An arginine stands among the mostly nonpolar side chains of a helix in HdfR, an HTH-type transcriptional regulator from Actinomycetes. That helix and its neighbouring segments form the target site for a 72-residue minibinder. All structures and binding effects described here are computed, not measured.

Target sequence: MTYLDLRLVRYFTVVAAHRHFGRAAAELRIAQPSLSRQIRNLEQRLGARLIDRTPQGSRLTEAGEVFLPRANTILRAIAAATRATAQPDNHRLHRRDHHSPGHP

Starting binder: EFLDETDLEYFKRLMRELFEEVIREAGPENPRIARMFKAAIAKSFIEVYYAFKEIREREKKKKKKKKKKKKR

Co-folded model of the target and the binder:
């Protein structure tokens, strides 16, 4: 199932911030091949390449630069919705899924 | 041709898919906040659609220019 989901959007913003797949994968605590695959899935769903790989790491394409602020808007809206029903601290790593929008 | 029309409708479906995933994960219970969140996603996706269309049109023009030069 290749739904566009929040994880793909979030992963993209982390790669964009680090400009390096390896460092982004380390922050996200996932394997780098998995992160690369998720970014490719996002790109396929949006129909545009967002990130170019370079010898030094990675950089955004023009489409990636356009998408990034919108990606952040989407993630911020989710954080605001979560904050309206719960505490804002979301430092917990282990998503127990089926979370209540509740307590961290 | 009708890909342009399908492309906008396709982006609307992507928006709906993302919204459904967000509701599943975050579970916003306040209807007003849910409406605002939905509006922000919709605005973001519409902006992305038109920006991507503009980028694609520019890239098509660049490719046509390169093809002309290469054809010499």
């Amino acid at each position: 199932m290749t739904y566009l989901d929040l994880r793909l959007v979030r992963y993209f913003t982390v790669v964009a911030a680090h400009r390096h797949f390896g460092r982004a994968a380390a922050e996200l605590r996932i394997a780098q091949p998995s992160l690369s695959r998720q970014i490719r899935n996002l790109e396929q769903r949006l129909g545009a390449r967002l990130i170019d790989r370079t010898p030094q790491g990675s950089r955004l394409t023009e489409a990636g630069e356009v998408f990034l602020p919108r990606a952040n808007t989407i993630l911020r809206a989710i954080a605001a919705a979560t904050r309206a029903t719960a505490q804002p601290d979301n430092h917990r790593l282990h998503r127990r899924d089926h979370h209540s929008p509740g307590h961290p | 041709e009708f890909l342009d029309e399908t492309d906008l409708e396709y982006f609307k479906r992507l928006m709906r898919e993302l919204f459904e995933e967000v509701i599943r994960e975050a579970g916003p219970e306040n209807p007003r906040i849910a409406r605002m969140f939905k509006a922000a996603i919709a605005k973001s996706f519409i902006e992305v659609y038109y920006a991507f269309k503009e980028i694609r049109e520019r890239e098509k023009k660049k490719k046509k220019k390169k093809k002309k030069k290469k054809k010499r």

## Design 1: F11->A

Binder F11, in helix 1, only grazes target L46. Against the target, F11->A makes for a far worse predicted binder. No reliable pose emerges. So slight a contact cannot explain the loss, but the ring may support the binder's own fold.

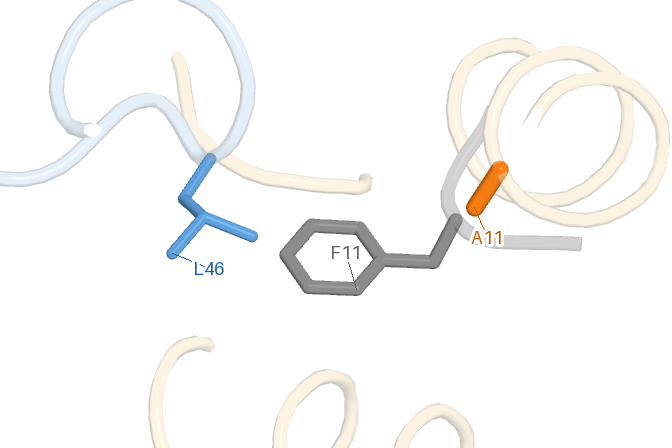
F11->A beside target L46, with the old side chain gray, the new one orange and the target blue. Each close-up shows one of several predicted models, with close polar atoms joined by dashes; only those that persist from model to model count as bonds in the text.

## Design 2: E21->R, E25->R

In helix 1, binder E21 rests against target D5, and E25 brushes target L6. With both swapped to arginine, the binder ends up with about the same predicted binding. R21 skims target Y3, R25 has no lasting partner, and binder I33 loses target A81. Neither acid appears essential, and the swaps are not kept.

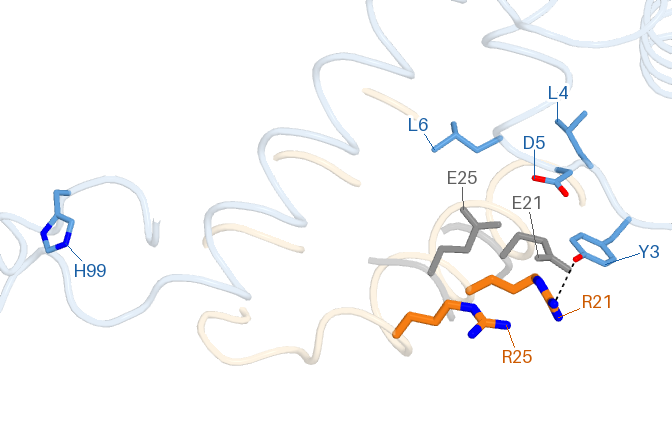
E21->R and E25->R near target Y3, D5 and L6.

## Design 3: F45->N

Binder F45, in helix 2, lies against target L4 and I74. F45->N pushes predicted binding sharply downward. The complex cannot be modelled with confidence, probably because a small polar amide cannot replace a ring between two nonpolar side chains.

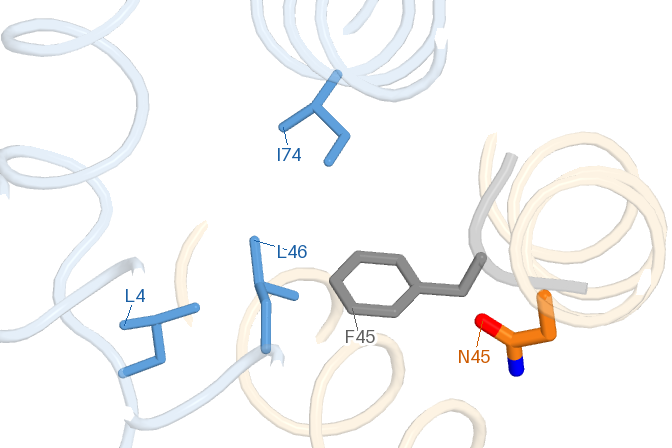
F45->N among target L4, L46 and I74.

## Design 4: E17->D, V22->K, G27->Y, I55->N

Binder E17 touches target Y3, hydrogen-bonds to the L4 backbone and forms a salt bridge with R45. V22 meets target L6 and I78, I55 meets target E62 and A63, and loop residue G27 has no stable contact. The takeaway for these swaps is that predicted binding deteriorates greatly. The pose is unresolved. A charge at nonpolar position 22 is a plausible cause, though no swap is isolated.

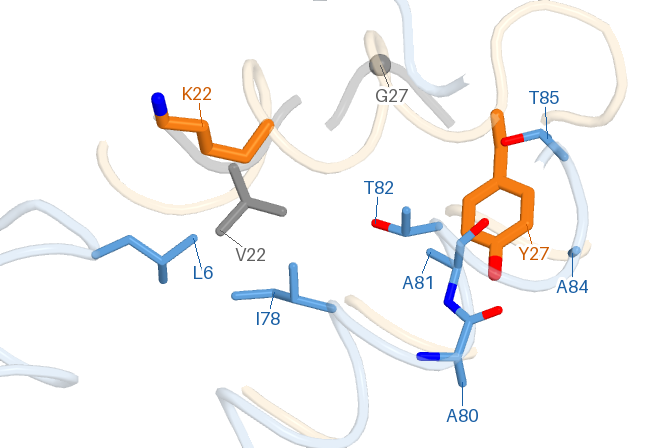
G27->Y and V22->K, laid onto the earlier pose, near target L6, I78 and A81.

## Design 5: E17->L

This swap alone removes the binder carboxylate that engages target R45 and the L4 backbone. With E17->L, predicted binding deteriorates versus the best design so far, still the starting binder. L17 only grazes target T2. Leucine forms neither polar bond, which likely accounts for the drop.

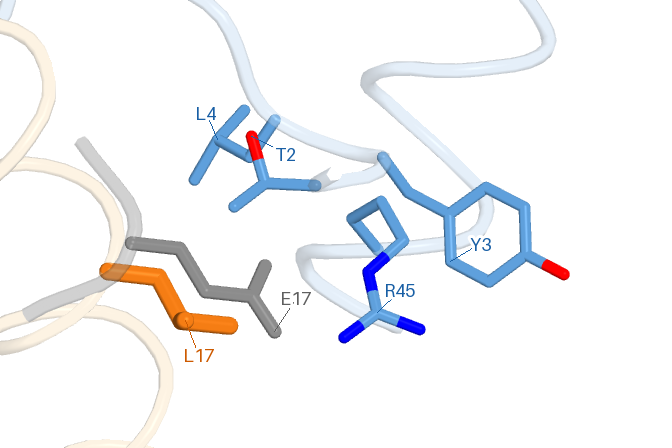
E17->L with target T2, Y3, L4 and R45.

## Design 6: P28->D, S44->N, A51->P, R58->K

Along helix 2, binder S44 touches target R70 and I74, A51 touches target V66, and R58 pairs with target E62. Loop residue P28 has no consistent partner. Together, the swaps make for a much worse predicted binder. No dependable pose results. Proline at 51 may break the helix, but the other swaps could contribute.

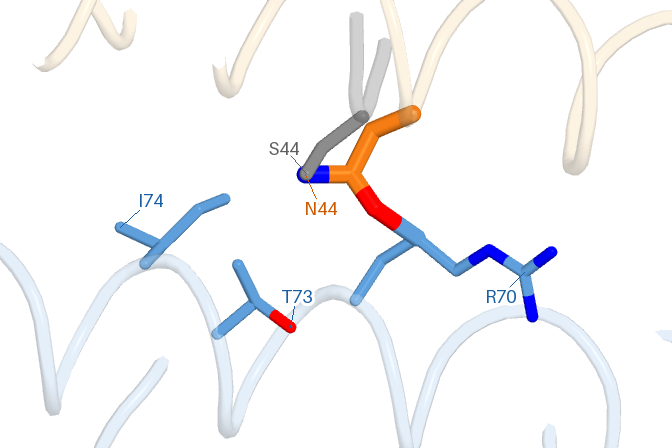
S44->N beside target R70, T73 and I74.

## Design 7: L14->W, F37->L

Binder L14, in helix 1, contacts target L4, R45 and L46, while F37, in helix 2, contacts target A77 and I78. As for this pair, predicted binding ends up about where it was, and the design is not kept. L37 retains the old partners, but W14 loses target L4. Binder Y10 also loses its bond to the target R45 backbone, and binder L18 parts from target I74.

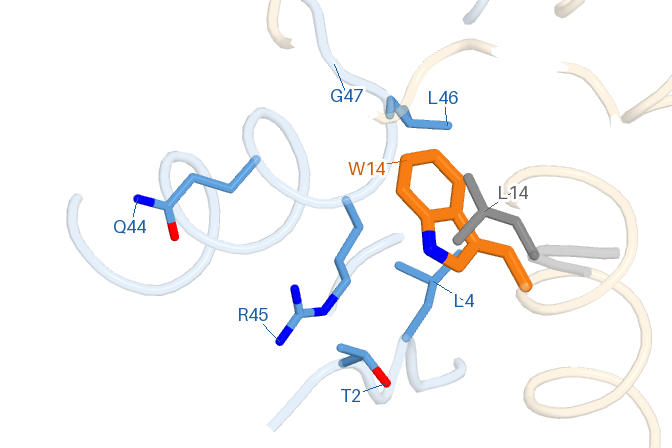
L14->W near target L4, R45 and L46.

## Design 8: L18->A, E20->S, E47->I, I55->V

Binder L18 nestles against target L4, D5, L6 and I74, whereas E20 makes no regular contact. E47 forms a salt bridge with target R70, and I55 touches target E62 and A63. These swaps push predicted binding far downward. With no trustworthy pose, lost packing at 18 and the lost salt bridge are only candidate causes.

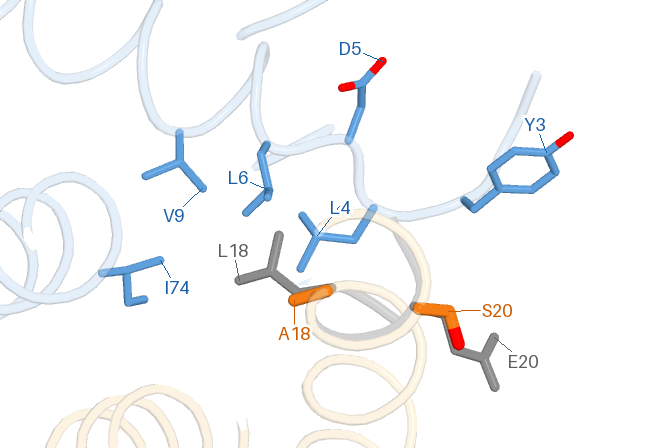
L18->A and E20->S near target L4, D5, L6 and I74.

## Design 9: F45->Y

This swap adds a hydroxyl to the binder ring that lies against target L4 and I74. The result for F45->Y is that predicted binding deteriorates severely. The binder has no convincing placement. Taken with the asparagine variant, this suggests a snug site that rejects polar groups.

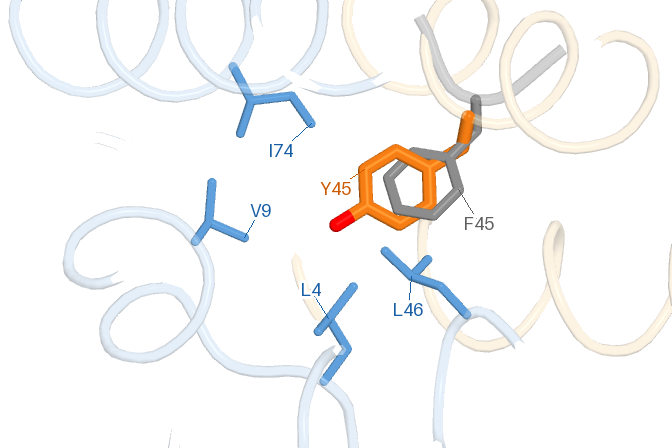
F45->Y among target L4, V9, L46 and I74.

## Design 10: F37->L

Binder F37, on target A77 and I78, now changes alone. With F37->L, predicted binding improves over the best design so far, and the swap is carried forward. L37 also reaches target A81, and binder F52 gains target F67, although binder L18 loses target I74. Leucine may fit this alanine-rich helix face better. By comparison, L14->W seems to cancel the gain in design 7.

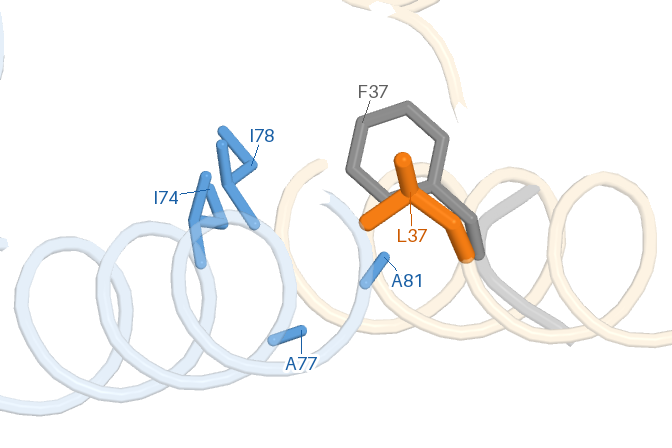
F37->L against target I74, A77, I78 and A81.

## Design 11: F11->Y, N30->L, L37->M, I55->K

Binder F11 now rests on target L46, L37 on target A77, I78 and A81, and I55 on target E62 and V66. Loop residue N30 has no fixed partner. Against the target, these swaps make for a far poorer predicted binder. The pose is too uncertain for contacts to explain why.

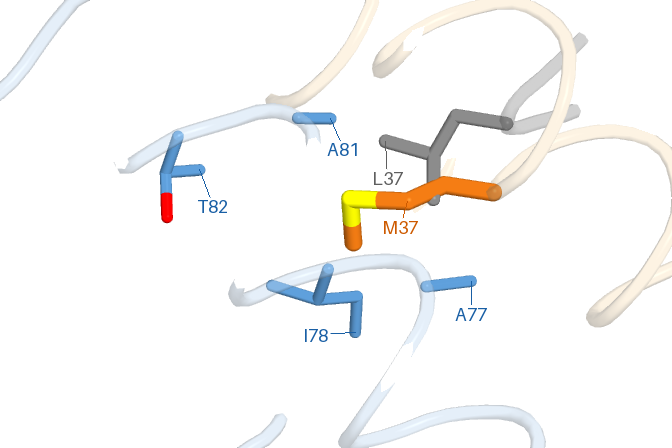
L37->M, laid onto the earlier pose, near target A77, I78, A81 and T82.

## Design 12: E1->I

Binder E1 makes a backbone-to-backbone hydrogen bond with target R49. After E1->I, the binder is expected to bind about as well as before. The bond persists, presumably because it needs no particular side chain. E1 is retained.

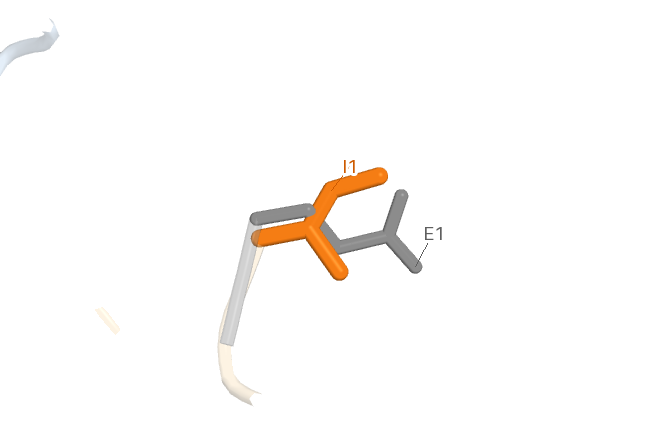
E1->I, with no target residue close enough to be drawn.

## Design 13: S44->V

Binder S44 sits against target R70 and I74. S44->V moves predicted binding essentially nowhere and is not kept. V44 adds target T73, while binder E47 loses its packing against target R70, so the changes may offset each other.

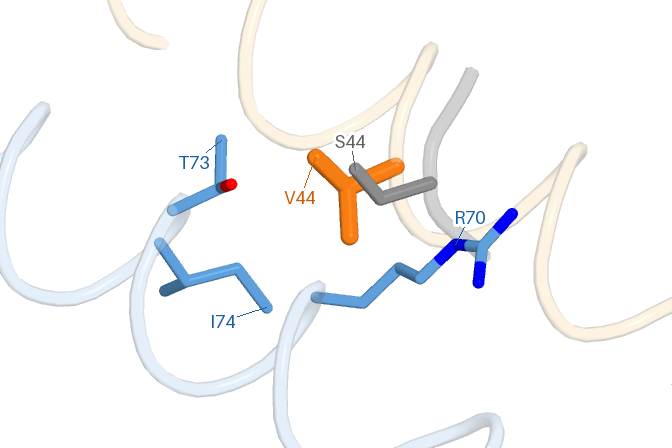
S44->V beside target R70, T73 and I74.

## Design 14: E21->N, S44->E

In the best design so far, binder E21 hydrogen-bonds to the target L6 backbone, and S44 touches target R70 and I74. The takeaway for this pair is that predicted binding improves, and both swaps are carried forward. N21 keeps the bond and contacts target D5. E44 adds target T73 and a salt bridge with R70. Binder Y10 gains a hydrogen bond to target R45, and binder L18 gains target L4. The new charge pair is a plausible reason, but neither swap is tested alone.

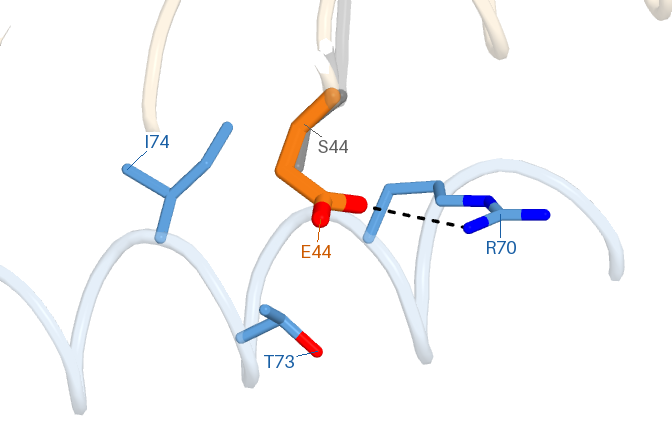
S44->E beside target R70, T73 and I74.

## Design 15: E47->K, F52->E

Binder E47 pairs with target R70, and F52 occupies a patch formed by target A48, A63, V66 and F67. With these swaps, predicted binding deteriorates steeply versus the best design so far. No credible pose remains. Repulsion from the arginine, a carboxylate in a nonpolar patch, or both could be responsible.

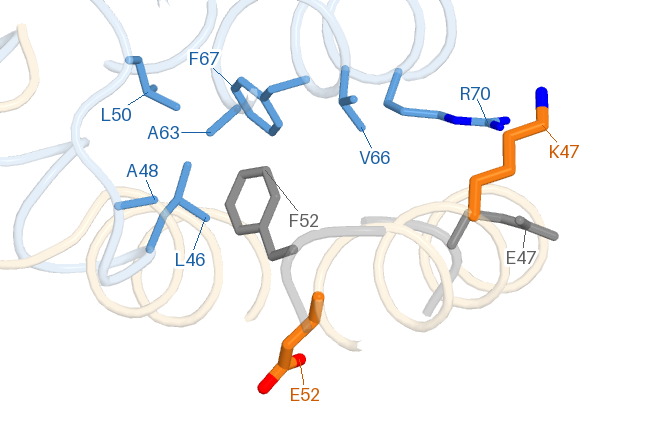
F52->E and E47->K, laid onto the earlier pose, near target A63, V66, F67 and R70.

## Design 16: L8->K, P28->I, F52->W, K70->P

Binder F52 occupies that same patch, and P28 skims target A81, T82 and T85. Binder L8 and K70 make no sustained target contact. These swaps make for a better predicted binder, and all are kept. W52 extends to target L46 and L50 and hydrogen-bonds to the A63 backbone, while I28 settles on target A81. Binder L3 loses target Q44, and binder L18 loses target L6. The indole may fill the patch more fully, though its share of the gain is not isolated.

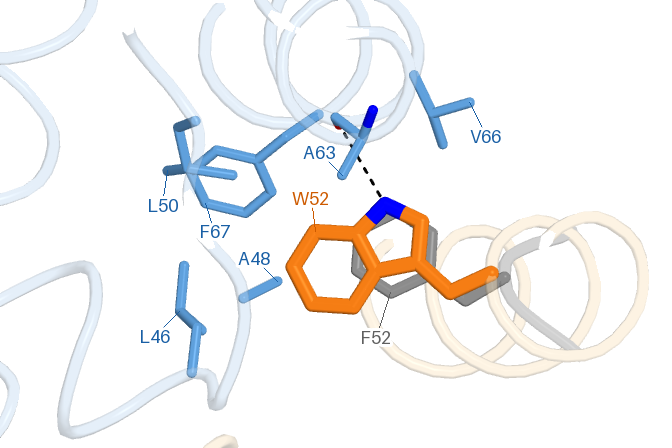
F52->W, with the old binder laid onto the new pose, among target L46, A48, L50, A63, V66 and F67.

## What the target favors

Design 16 is the best overall and is predicted to bind far better than the start, with a confidently modelled interface. It carries L8->K, E21->N, P28->I, F37->L, S44->E, F52->W and K70->P.

Final binder: EFLDETDKEYFKRLMRELFENVIREAGIENPRIARMLKAAIAKEFIEVYYAWKEIREREKKKKKKKKKKPKR

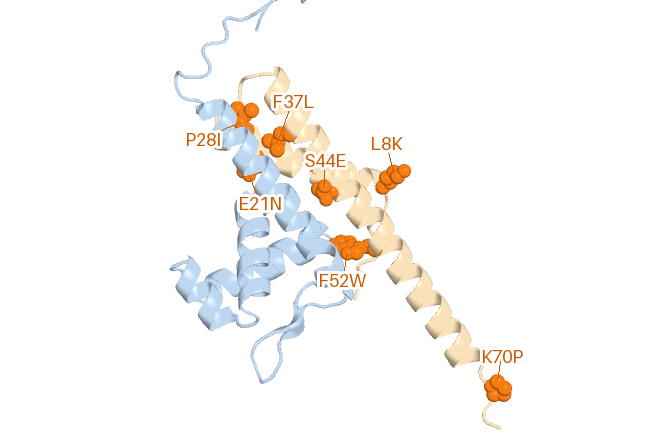
The final complex, with the target pale blue, the binder pale orange and side chains that differ from the start as orange spheres.

The predictions favor a nonpolar core with polar partners at its edges. Single swaps support binder F45 against target L4 and I74, L37 against target A77, I78 and A81, F11 near target L46, and E17 beside target R45 and the L4 backbone. Combined swaps give less direct support for leucines at binder positions 14 and 18, asparagine at 21, tryptophan at 52, and glutamates at 44 and 47 facing target R70.

The predictions disfavor polar groups at binder position 45, alanine at 11 and leucine at 17. More tentatively, they argue against charges at 22 or 52, lysine at 47 and proline within helix 2.